Sequence variants of an antibody Fv against a DUF3060 domain-containing protein

The target was a DUF3060 domain-containing protein from Mycobacteriaceae, of which the sequence below may be a single domain: MNWTTVAGALATCVVTIAVTPAAPPPAAHAKNGDTHVTGQGLEQTLDCNESTLIVNGTSNIVTAKGTCWAVTVMGSSNTVVADTVVNDITVYGWDATVFYKNGDPFIWDRGRELGMVNRIQRVGP

The binder was an antibody Fv, and the starting design had these VH and VL sequences: VH: QVQLQQSGAELVKPGASVKISCKASGVTFTDYFMNWVKQRPGKGLEWIGQIDPGSGYANYNGKFKGKATLTADKSSSTAYMQLSSLSSEDSAVYFCARQGGDEEYVGMDYWGQGTSVTVSS VL: DIQMTQTTSSLSASLGDRVTISCRASQDINDFLNWYQQKPDGTVKLLIYYASKLQSGVPSRFSGSGSGTDYSLTISNLEQEDIATYFCQQDLRFPLTFGGGTKLEIK

In silico complex, binder last:
């Protein structure tokens, strides 16, 4: 369960928010930019290569090898199985599943904050 | 120790509804998703859906949308499943099963004893 | 949906035998395969999760193996209390799905 802070919501595009749900850690940079998977029913295995993996669309399954700087999941019913995630796992969608094996990322389930169900879990060694 | 105690057997008529309870003890109820599983006699197991007791949001197997409704009462640590418009195909044993683990993945690690529902014509 | 197939619906074996139960997924499930035991009285417990991890309290004579689409549960040194039906279940993608079960009897 993510922790929460007592704060109000900002209705602007300002990325630094002093209010409302638990804030994510300070922004950090992926070493190798972004890796995008967007589609419907795709099954992909890829090397994250220290990028931020961004998955959008519906019912995609992504097996991410190597090290992901971060993982961001949008859309619905998407599944990510990641070897290593360094900075964060952030889920905006619903019915998503993110499994990760290594790393100590900050977990931010934005979908659950909106009453949606996602599963974000470590798979132990 | 974790226990899931389900309500007793039901004998119901076609077209009726039934509501099955699953009371959790020995665990913080809102920390774990609760699954519901159907087993017809001599048949395999079918996953009905999963509820987050903290938010009340449920994810359903599309096969059971419109048939099953999952709810949870945090104050009594009890999950519920309502089955509507019952037919003979709904005669089965129904289990609740806790999704194990918090941050660490585990399967469905504790199961209720099952509730038999018999729909007689 | 991911279909799970246990082609052997029943097995008979002797006490002390080594028994292997197979399970096949219709697509790669990345080791997100669990095994459950259902005793004759209907009670269900988790034996193995993530293909090969032994659940707490389960005897070490139970082990899981496999990868991709093909998985197995092995019971070494079969005991009387192992009379049960064994189900595999994939946990990678919703809807969660189970194999048809393999009933184990002691002859």
């Amino acid at each position: 369960m993510n922790w929460t802070t007592v704060a109000g919501a900002l209705a602007t595009c300002v990325v630094t928010i002093a209010v409302t749900p638990a804030a994510p850690p300070p922004a950090a940079h992926a070493k190798n930019g972004d890796t995008h998977v967007t589609g419907q029913g795709l099954e992909q295995t890829l090397d994250c290569n220290e990028s931020t993996l961004i998955v959008n669309g519906t019912s995609n399954i992504v097996t991410a090898k190597g090290t992901c700087w971060a993982v961001t999941v949008m859309g619905s019913s998407n599944t990510v199985v990641a070897d290593t995630v360094v900075n964060d796992i952030t889920v905006y969608g619903w019915d998503a599943t993110v499994f990760y094996k290594n790393g100590d990322p900050f977990i931010w389930d934005r979908g659950r904050e909106l009453g949606m169900v996602n599963r974000i879990q470590r798979v132990g060694p | 120790q974790v226990q899931l105690q389900q309500s007793g057997a039901e004998l119901v008529k076609p077209g009726a509804s039934v509501k099955i309870s699953c009371k959790a003890s020995g665990v913080t109820f809102t920390d774990y998703f609760m699954n519901w599983v159907k087993q017809r006699p001599g048949k395999g197991l079918e996953w009905i859906g999963q509820i987050d007791p903290g938010s009340g949001y449920a994810n359903y197997n599309g096969k059971f949308k419109g048939k099953a409704t999952l709810t949870a009462d945090k104050s009594s640590s009890t999950a519920y499943m309502q089955l509507s418009s019952l037919s003979s195909e709904d005669s089965a044993v129904y289990f609740c099963a806790r999704q194990g683990g918090d941050e660490e993945y585990v399967g469905m690690d504790y199961w209720g004893q099952g509730t038999s529902v018999t729909v007689s014509s | 949906d991911i279909q799970m197939t246990q082609t052997t619906s029943s097995l008979s074996a002797s006490l002390g035998d080594r028994v292997t139960i197979s399970c096949r997924a219709s697509q790669d499930i990345n080791d997100f395969l669990n095994w459950y035991q259902q005793k004759p009285d209907g009670t269900v417990k988790l034996l193995i999760y993530y293909a090969s991890k032994l659940q707490s309290g389960v005897p070490s004579r139970f082990s899981g193996s496999g990868s991709g689409t093909d998985y197995s549960l092995t019971i070494s040194n079969l005991e009387q209390e192992d009379i049960a039906t064994y189900f595999c279940q994939q946990d990678l993608r919703f809807p969660l799905t189970f194999g048809g079960g393999t009933k184990l009897e002691i002859k």

Residues were numbered sequentially along each chain as shown. Every structure and every outcome described here was computed, not measured, so whether any of these designs binds in reality is unknown.

The site combined exposed strands with the loops beside them. Its centre was greasy, with target Ile61, Val81, Phe99, Val117 and Val123, and it was ringed by the positive charges of target Arg112, Arg119 and Arg122. In the starting model, VL Phe32 lay in the greasy centre against Val81, Phe99 and Val123, and VH Tyr105 covered Phe99, Gln121 and Val123. VH Asp52 formed a salt bridge with Arg112, and VL Asp91 formed one with Arg119. VH Phe33 and VH Tyr57 covered the loop around Val117.

The first variant carried VL N30Q, in CDR-L1, and was expected to be a stronger binder than the starting design. Asn30 had hydrogen-bonded to target Thr63 and rested on Val81, and Gln30 did both as well. The longer amide side chain perhaps suited this spot slightly better, though the contacts at the position did not show why. The substitution was kept in the working design.

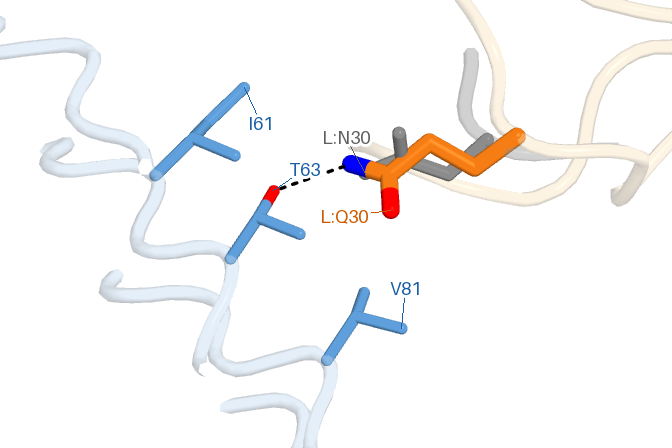
VL N30Q, with the old side chain in gray, the new one in orange and target residues Ile61, Thr63 and Val81 in blue. Only one of the repeated predictions is pictured each time, with dashes for its possible hydrogen bonds; the text counts only contacts that most of the models share.

VH D52L, in CDR-H2, was predicted to be harmful. Asp52 had paired with target Arg112 while also touching Val117. Leu52 kept the contact with Val117 but could not form the salt bridge. The likely reason is that an uncharged side chain left the arginine without its partner. The working design was unchanged.

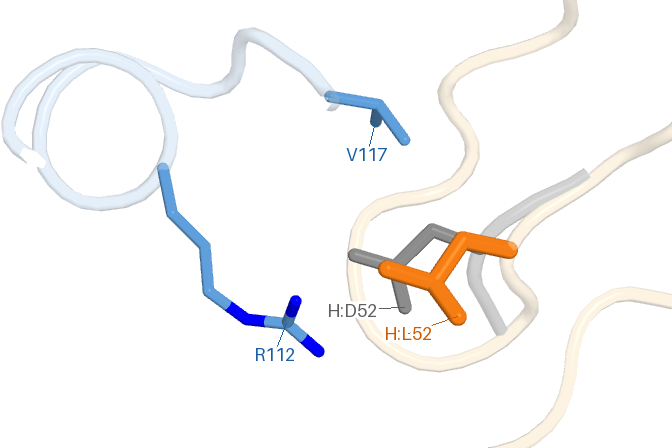
VH D52L beside target residues Arg112 and Val117.

A variant with VH Q99L/G100P and VL S52D/R93N was predicted to be harmless, ranking about level with the working design, which was retained. In CDR-H3, Leu99 gained contact with target Arg119, and the backbone of Pro100 hydrogen-bonded to Gln121. VL position 52 had no steady contact before or after. In CDR-L3, Arg93 had bridged to target Glu43, bonded to the backbone of Ser59 and covered Ile61; Asn93 kept only Ile61 and added a hydrogen bond to Thr79. Gains and losses may simply have balanced.

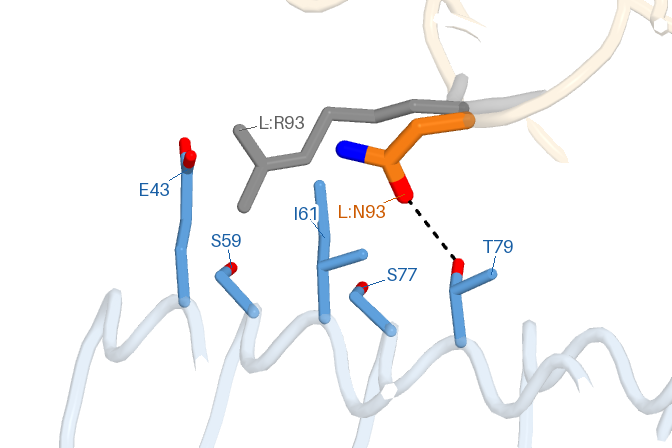
VL R93N near target residues Glu43, Ser59, Ile61, Ser77 and Thr79.

VH F33V/S55R was then combined with VL D91E/F94Y, and the variant was expected to be a weaker binder. Val33 lost the contact that Phe33 had made with target Val117. Arg55 bonded to the backbone of Arg112, but placed a second positive charge close to it, which may have cost more than it gave. VL Glu91 preserved the salt bridge with Arg119, whereas VL Tyr94 touched the target only lightly. The four effects could not be separated, and the working design stood.

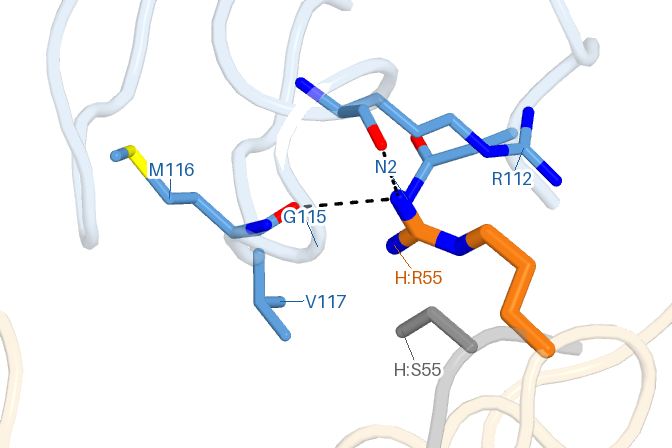
VH S55R near target residues Asn2, Arg112, Gly115, Met116 and Val117.

VL F32H, a single substitution in CDR-L1, was predicted to destabilize the complex severely, to the point that the model no longer placed the binder with confidence. Phe32 had filled the greasy centre formed by target Val81, Phe99 and Val123. Histidine is smaller and more polar, which probably suited that surroundings poorly. Phe32 stayed in the working design.

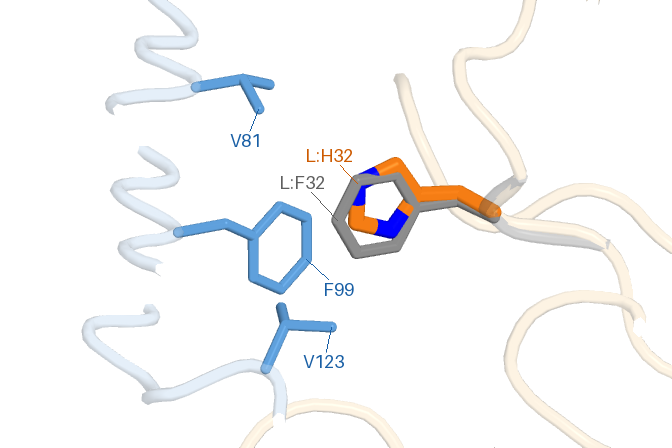
VL F32H, laid onto the earlier design's pose, with target residues Val81, Phe99 and Val123.

VH Y105F, in CDR-H3, was predicted to be harmless. Like Tyr105, Phe105 covered target Phe99 and Gln121 and kept the backbone-to-backbone hydrogen bond with Arg122, though contact with Val123 faded. The tyrosine hydroxyl had made no listed bond to the target, so its removal plausibly cost little. Tyr105 remained in the working design.

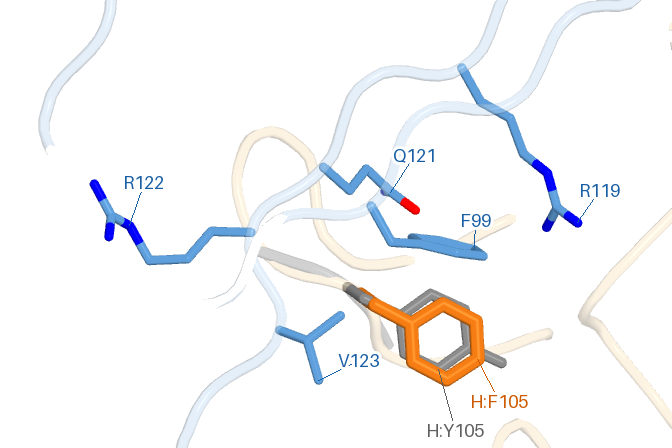
VH Y105F over target residues Phe99, Arg119, Gln121, Arg122 and Val123.

VH G101Q/D102G, two neighbouring substitutions in CDR-H3, were predicted to stabilize the complex by a large margin. Gly101 had made only slight contact with target Gln121, whereas Gln101 hydrogen-bonded to Arg112. Position 102 kept its backbone hydrogen bond to Gln121 after the change to glycine. Nearby, unchanged VH Glu104 now formed a salt bridge with Arg122. The added polar contacts may explain the gain, but the two substitutions were not tested apart. Both entered the working design.

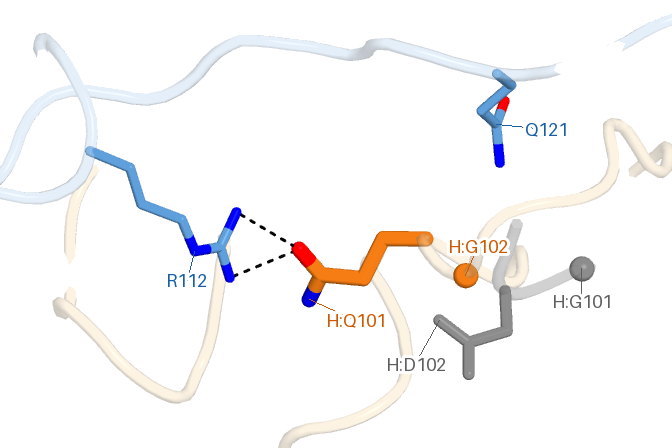
VH G101Q/D102G near target residues Arg112 and Gln121.

A variant with VH F33Y/Y57E and VL Q27Y/F94Y was expected to be a weaker binder. VH Tyr33 exchanged contact with target Val117 for a hydrogen bond to the backbone of Asn118. Tyr57 had bonded to Asp95 and covered Asp95 and Val117; Glu57 touched only Gly115, perhaps because its negative charge was unwelcome near Asp95. VL Tyr27 settled on Glu43 and Ile61, and VL Tyr94 stayed on Arg119. No single change could be blamed, and none was adopted.

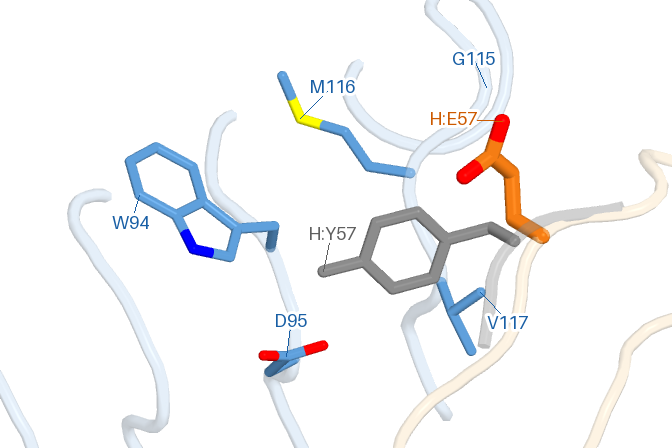
VH Y57E near target residues Trp94, Asp95, Gly115, Met116 and Val117.

VH Y105W was tested with VL F32D/K53L/L96F, and the combination was predicted to be very harmful, again without a reliable placement of the binder. The working design had VH Tyr105 on target Phe99, Gln121 and Val123, VL Phe32 in the greasy centre and VL Lys53 against Gly124, while VL Leu96 made little contact. A negative charge at VL position 32, among greasy residues, is a plausible contributor. The share of the other three is unknown, and the working design was kept.

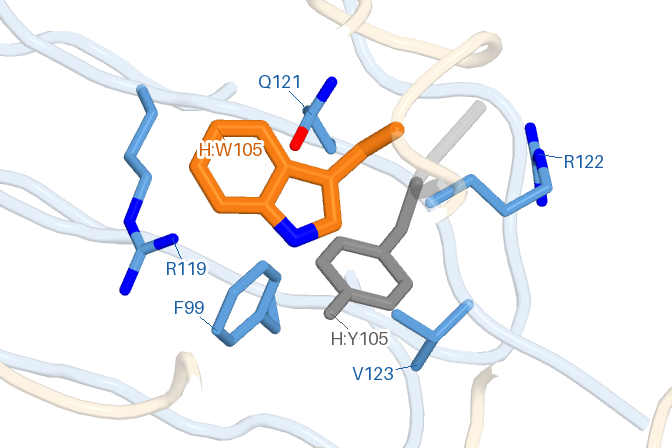
VH Y105W, laid onto the earlier design's pose, with target residues Phe99, Arg119, Gln121, Arg122 and Val123.

VH E104D/Y105F with VL R93L/F94Y was predicted to be helpful. VH Asp104 gave up the salt bridge with target Arg122, but its backbone hydrogen-bonded to Gln121. VH Phe105 kept every contact of Tyr105. VL Leu93 lost the polar links of Arg93 to Glu43 and Ser59, yet covered both Ile61 and Thr79, and VL Tyr94 added a hydrogen bond to Arg119. Better greasy contact at position 93 may have helped, but the credit belongs to the set. All four substitutions were carried forward.

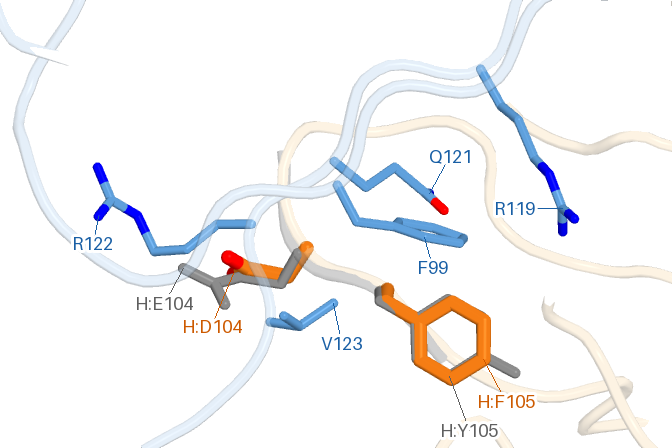
VH E104D/Y105F near target residues Phe99, Arg119, Gln121, Arg122 and Val123.

VH F33Y/D52R/G102K with VL Y94G was predicted to destabilize the complex severely, and no dependable pose emerged. In the working design, VH Phe33 covered target Val117 and Arg119, VH Asp52 paired with Arg112, the backbone of VH Gly102 bonded to Gln121, and VL Tyr94 held Arg119. Arginine at VH position 52 would set like charges against each other at Arg112, one probable cause among four changes. The working design was not altered.

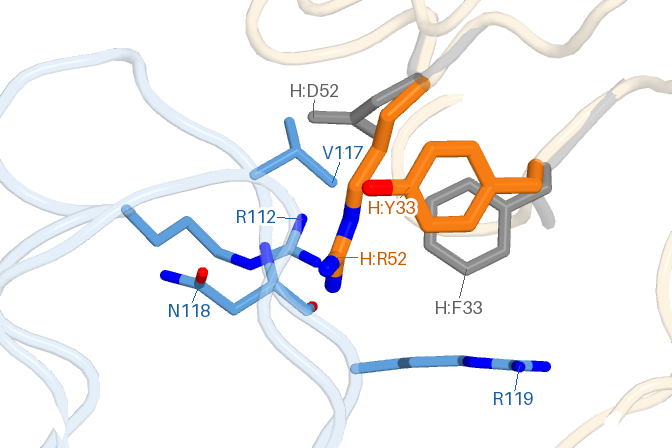
VH F33Y/D52R, laid onto the earlier design's pose, with target residues Arg112, Val117, Asn118 and Arg119.

VH G100I/D104E/F105Y with VL Y94F was predicted to make almost no difference. VH Ile100 kept the backbone hydrogen bond to target Gln121. VH Glu104 regained the salt bridge with Arg122 in place of the backbone bond of Asp104, and VH Tyr105 matched the contacts of Phe105. VL Phe94 still covered Arg119 but lost the hydrogen bond. These similar side chains seemed largely interchangeable as a group, and the working design was retained.

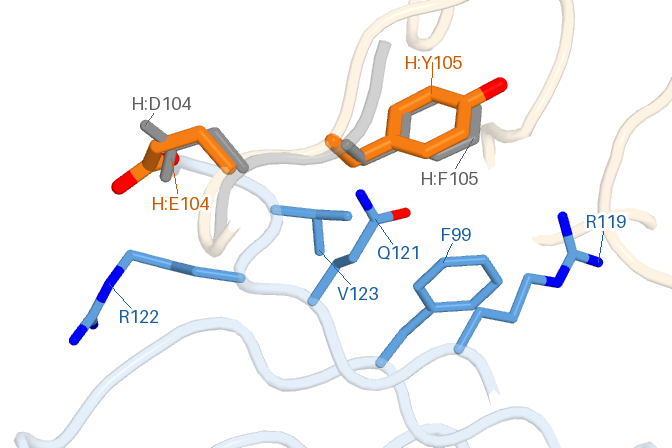
VH D104E/F105Y near target residues Phe99, Arg119, Gln121, Arg122 and Val123.

VL D91A, alone in CDR-L3, was expected to be a much weaker binder. The backbone of residue 91 still hydrogen-bonded to target Arg119, but the salt bridge made by the aspartate side chain was gone. Losing that charge pairing is the likeliest reason for the drop. Asp91 stayed in the working design.

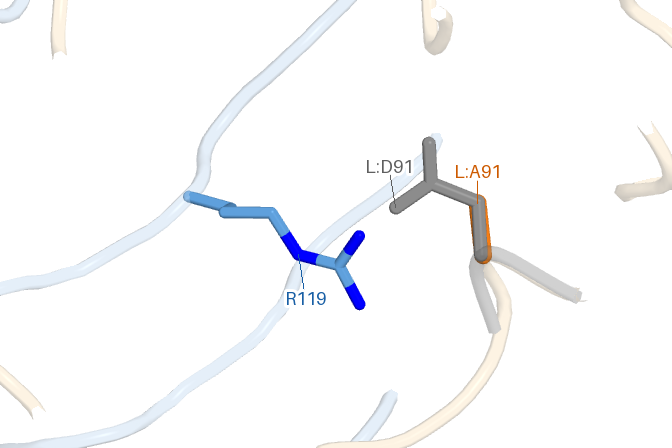
VL D91A, with the old binder laid onto the new pose, beside target residue Arg119.

VH S55A with VL Y50G/D91G/L92I was also predicted to be very harmful, and the binder shifted on the target. VH position 55 made only slight contact either way. VL Gly50 lost the cover Tyr50 had given target Val123 and Gly124, and VL Gly91 lost the salt bridge with Arg119. VL Ile92 moved from Phe99 to Ile61 and Val81. The missing charge at position 91 probably contributed, as alanine there had also been costly, but the rest could not be divided. The working design was left as it was.

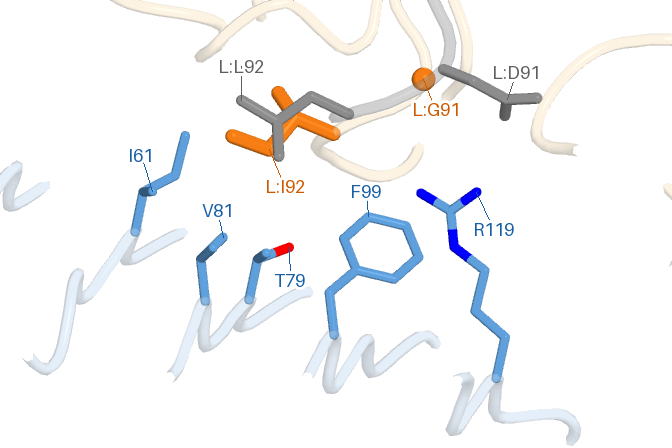
VL D91G/L92I near target residues Ile61, Thr79, Val81, Phe99 and Arg119.

The best design overall was therefore the one carrying VH G101Q/D102G/E104D/Y105F and VL N30Q/R93L/F94Y, predicted to be a far stronger binder than the starting design: VH: QVQLQQSGAELVKPGASVKISCKASGVTFTDYFMNWVKQRPGKGLEWIGQIDPGSGYANYNGKFKGKATLTADKSSSTAYMQLSSLSSEDSAVYFCARQGQGEDFVGMDYWGQGTSVTVSS VL: DIQMTQTTSSLSASLGDRVTISCRASQDIQDFLNWYQQKPDGTVKLLIYYASKLQSGVPSRFSGSGSGTDYSLTISNLEQEDIATYFCQQDLLYPLTFGGGTKLEIK

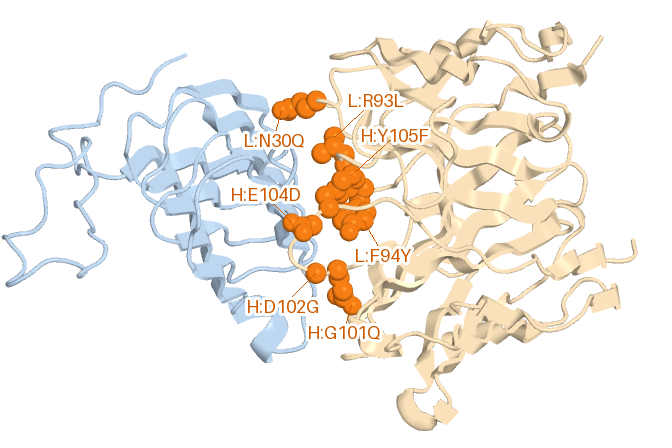
The whole final complex, with the target in pale blue, the binder in pale orange and the side chains that differ from the start as orange spheres.

Taken together, the predictions favored a binder that fills the greasy centre of this target and answers its arginines with negative charge. The clearest evidence came from single substitutions. VL position 32 wanted phenylalanine against Val81, Phe99 and Val123, and VL position 91 wanted an acid for Arg119: aspartate served, and glutamate kept the salt bridge but was tried only within a weaker group. VH position 52 favored aspartate opposite Arg112, and VL position 30 favored glutamine over asparagine. At VH position 105, phenylalanine and tyrosine were about equally suitable.

Other lessons rest on combined changes and are less certain. Glutamine at VH position 101 with glycine at 102 looked favorable, and VH position 104 appeared to accept either acid. Leucine at VL position 93 and an aromatic residue at VL position 94 fitted the best design, while VH Phe33, VH Tyr57 and VL Tyr50 seemed worth keeping for the surface they cover. The predictions advised against polar or charged residues in the greasy centre, added positive charge beside Arg112, and loss of the acid facing Arg119.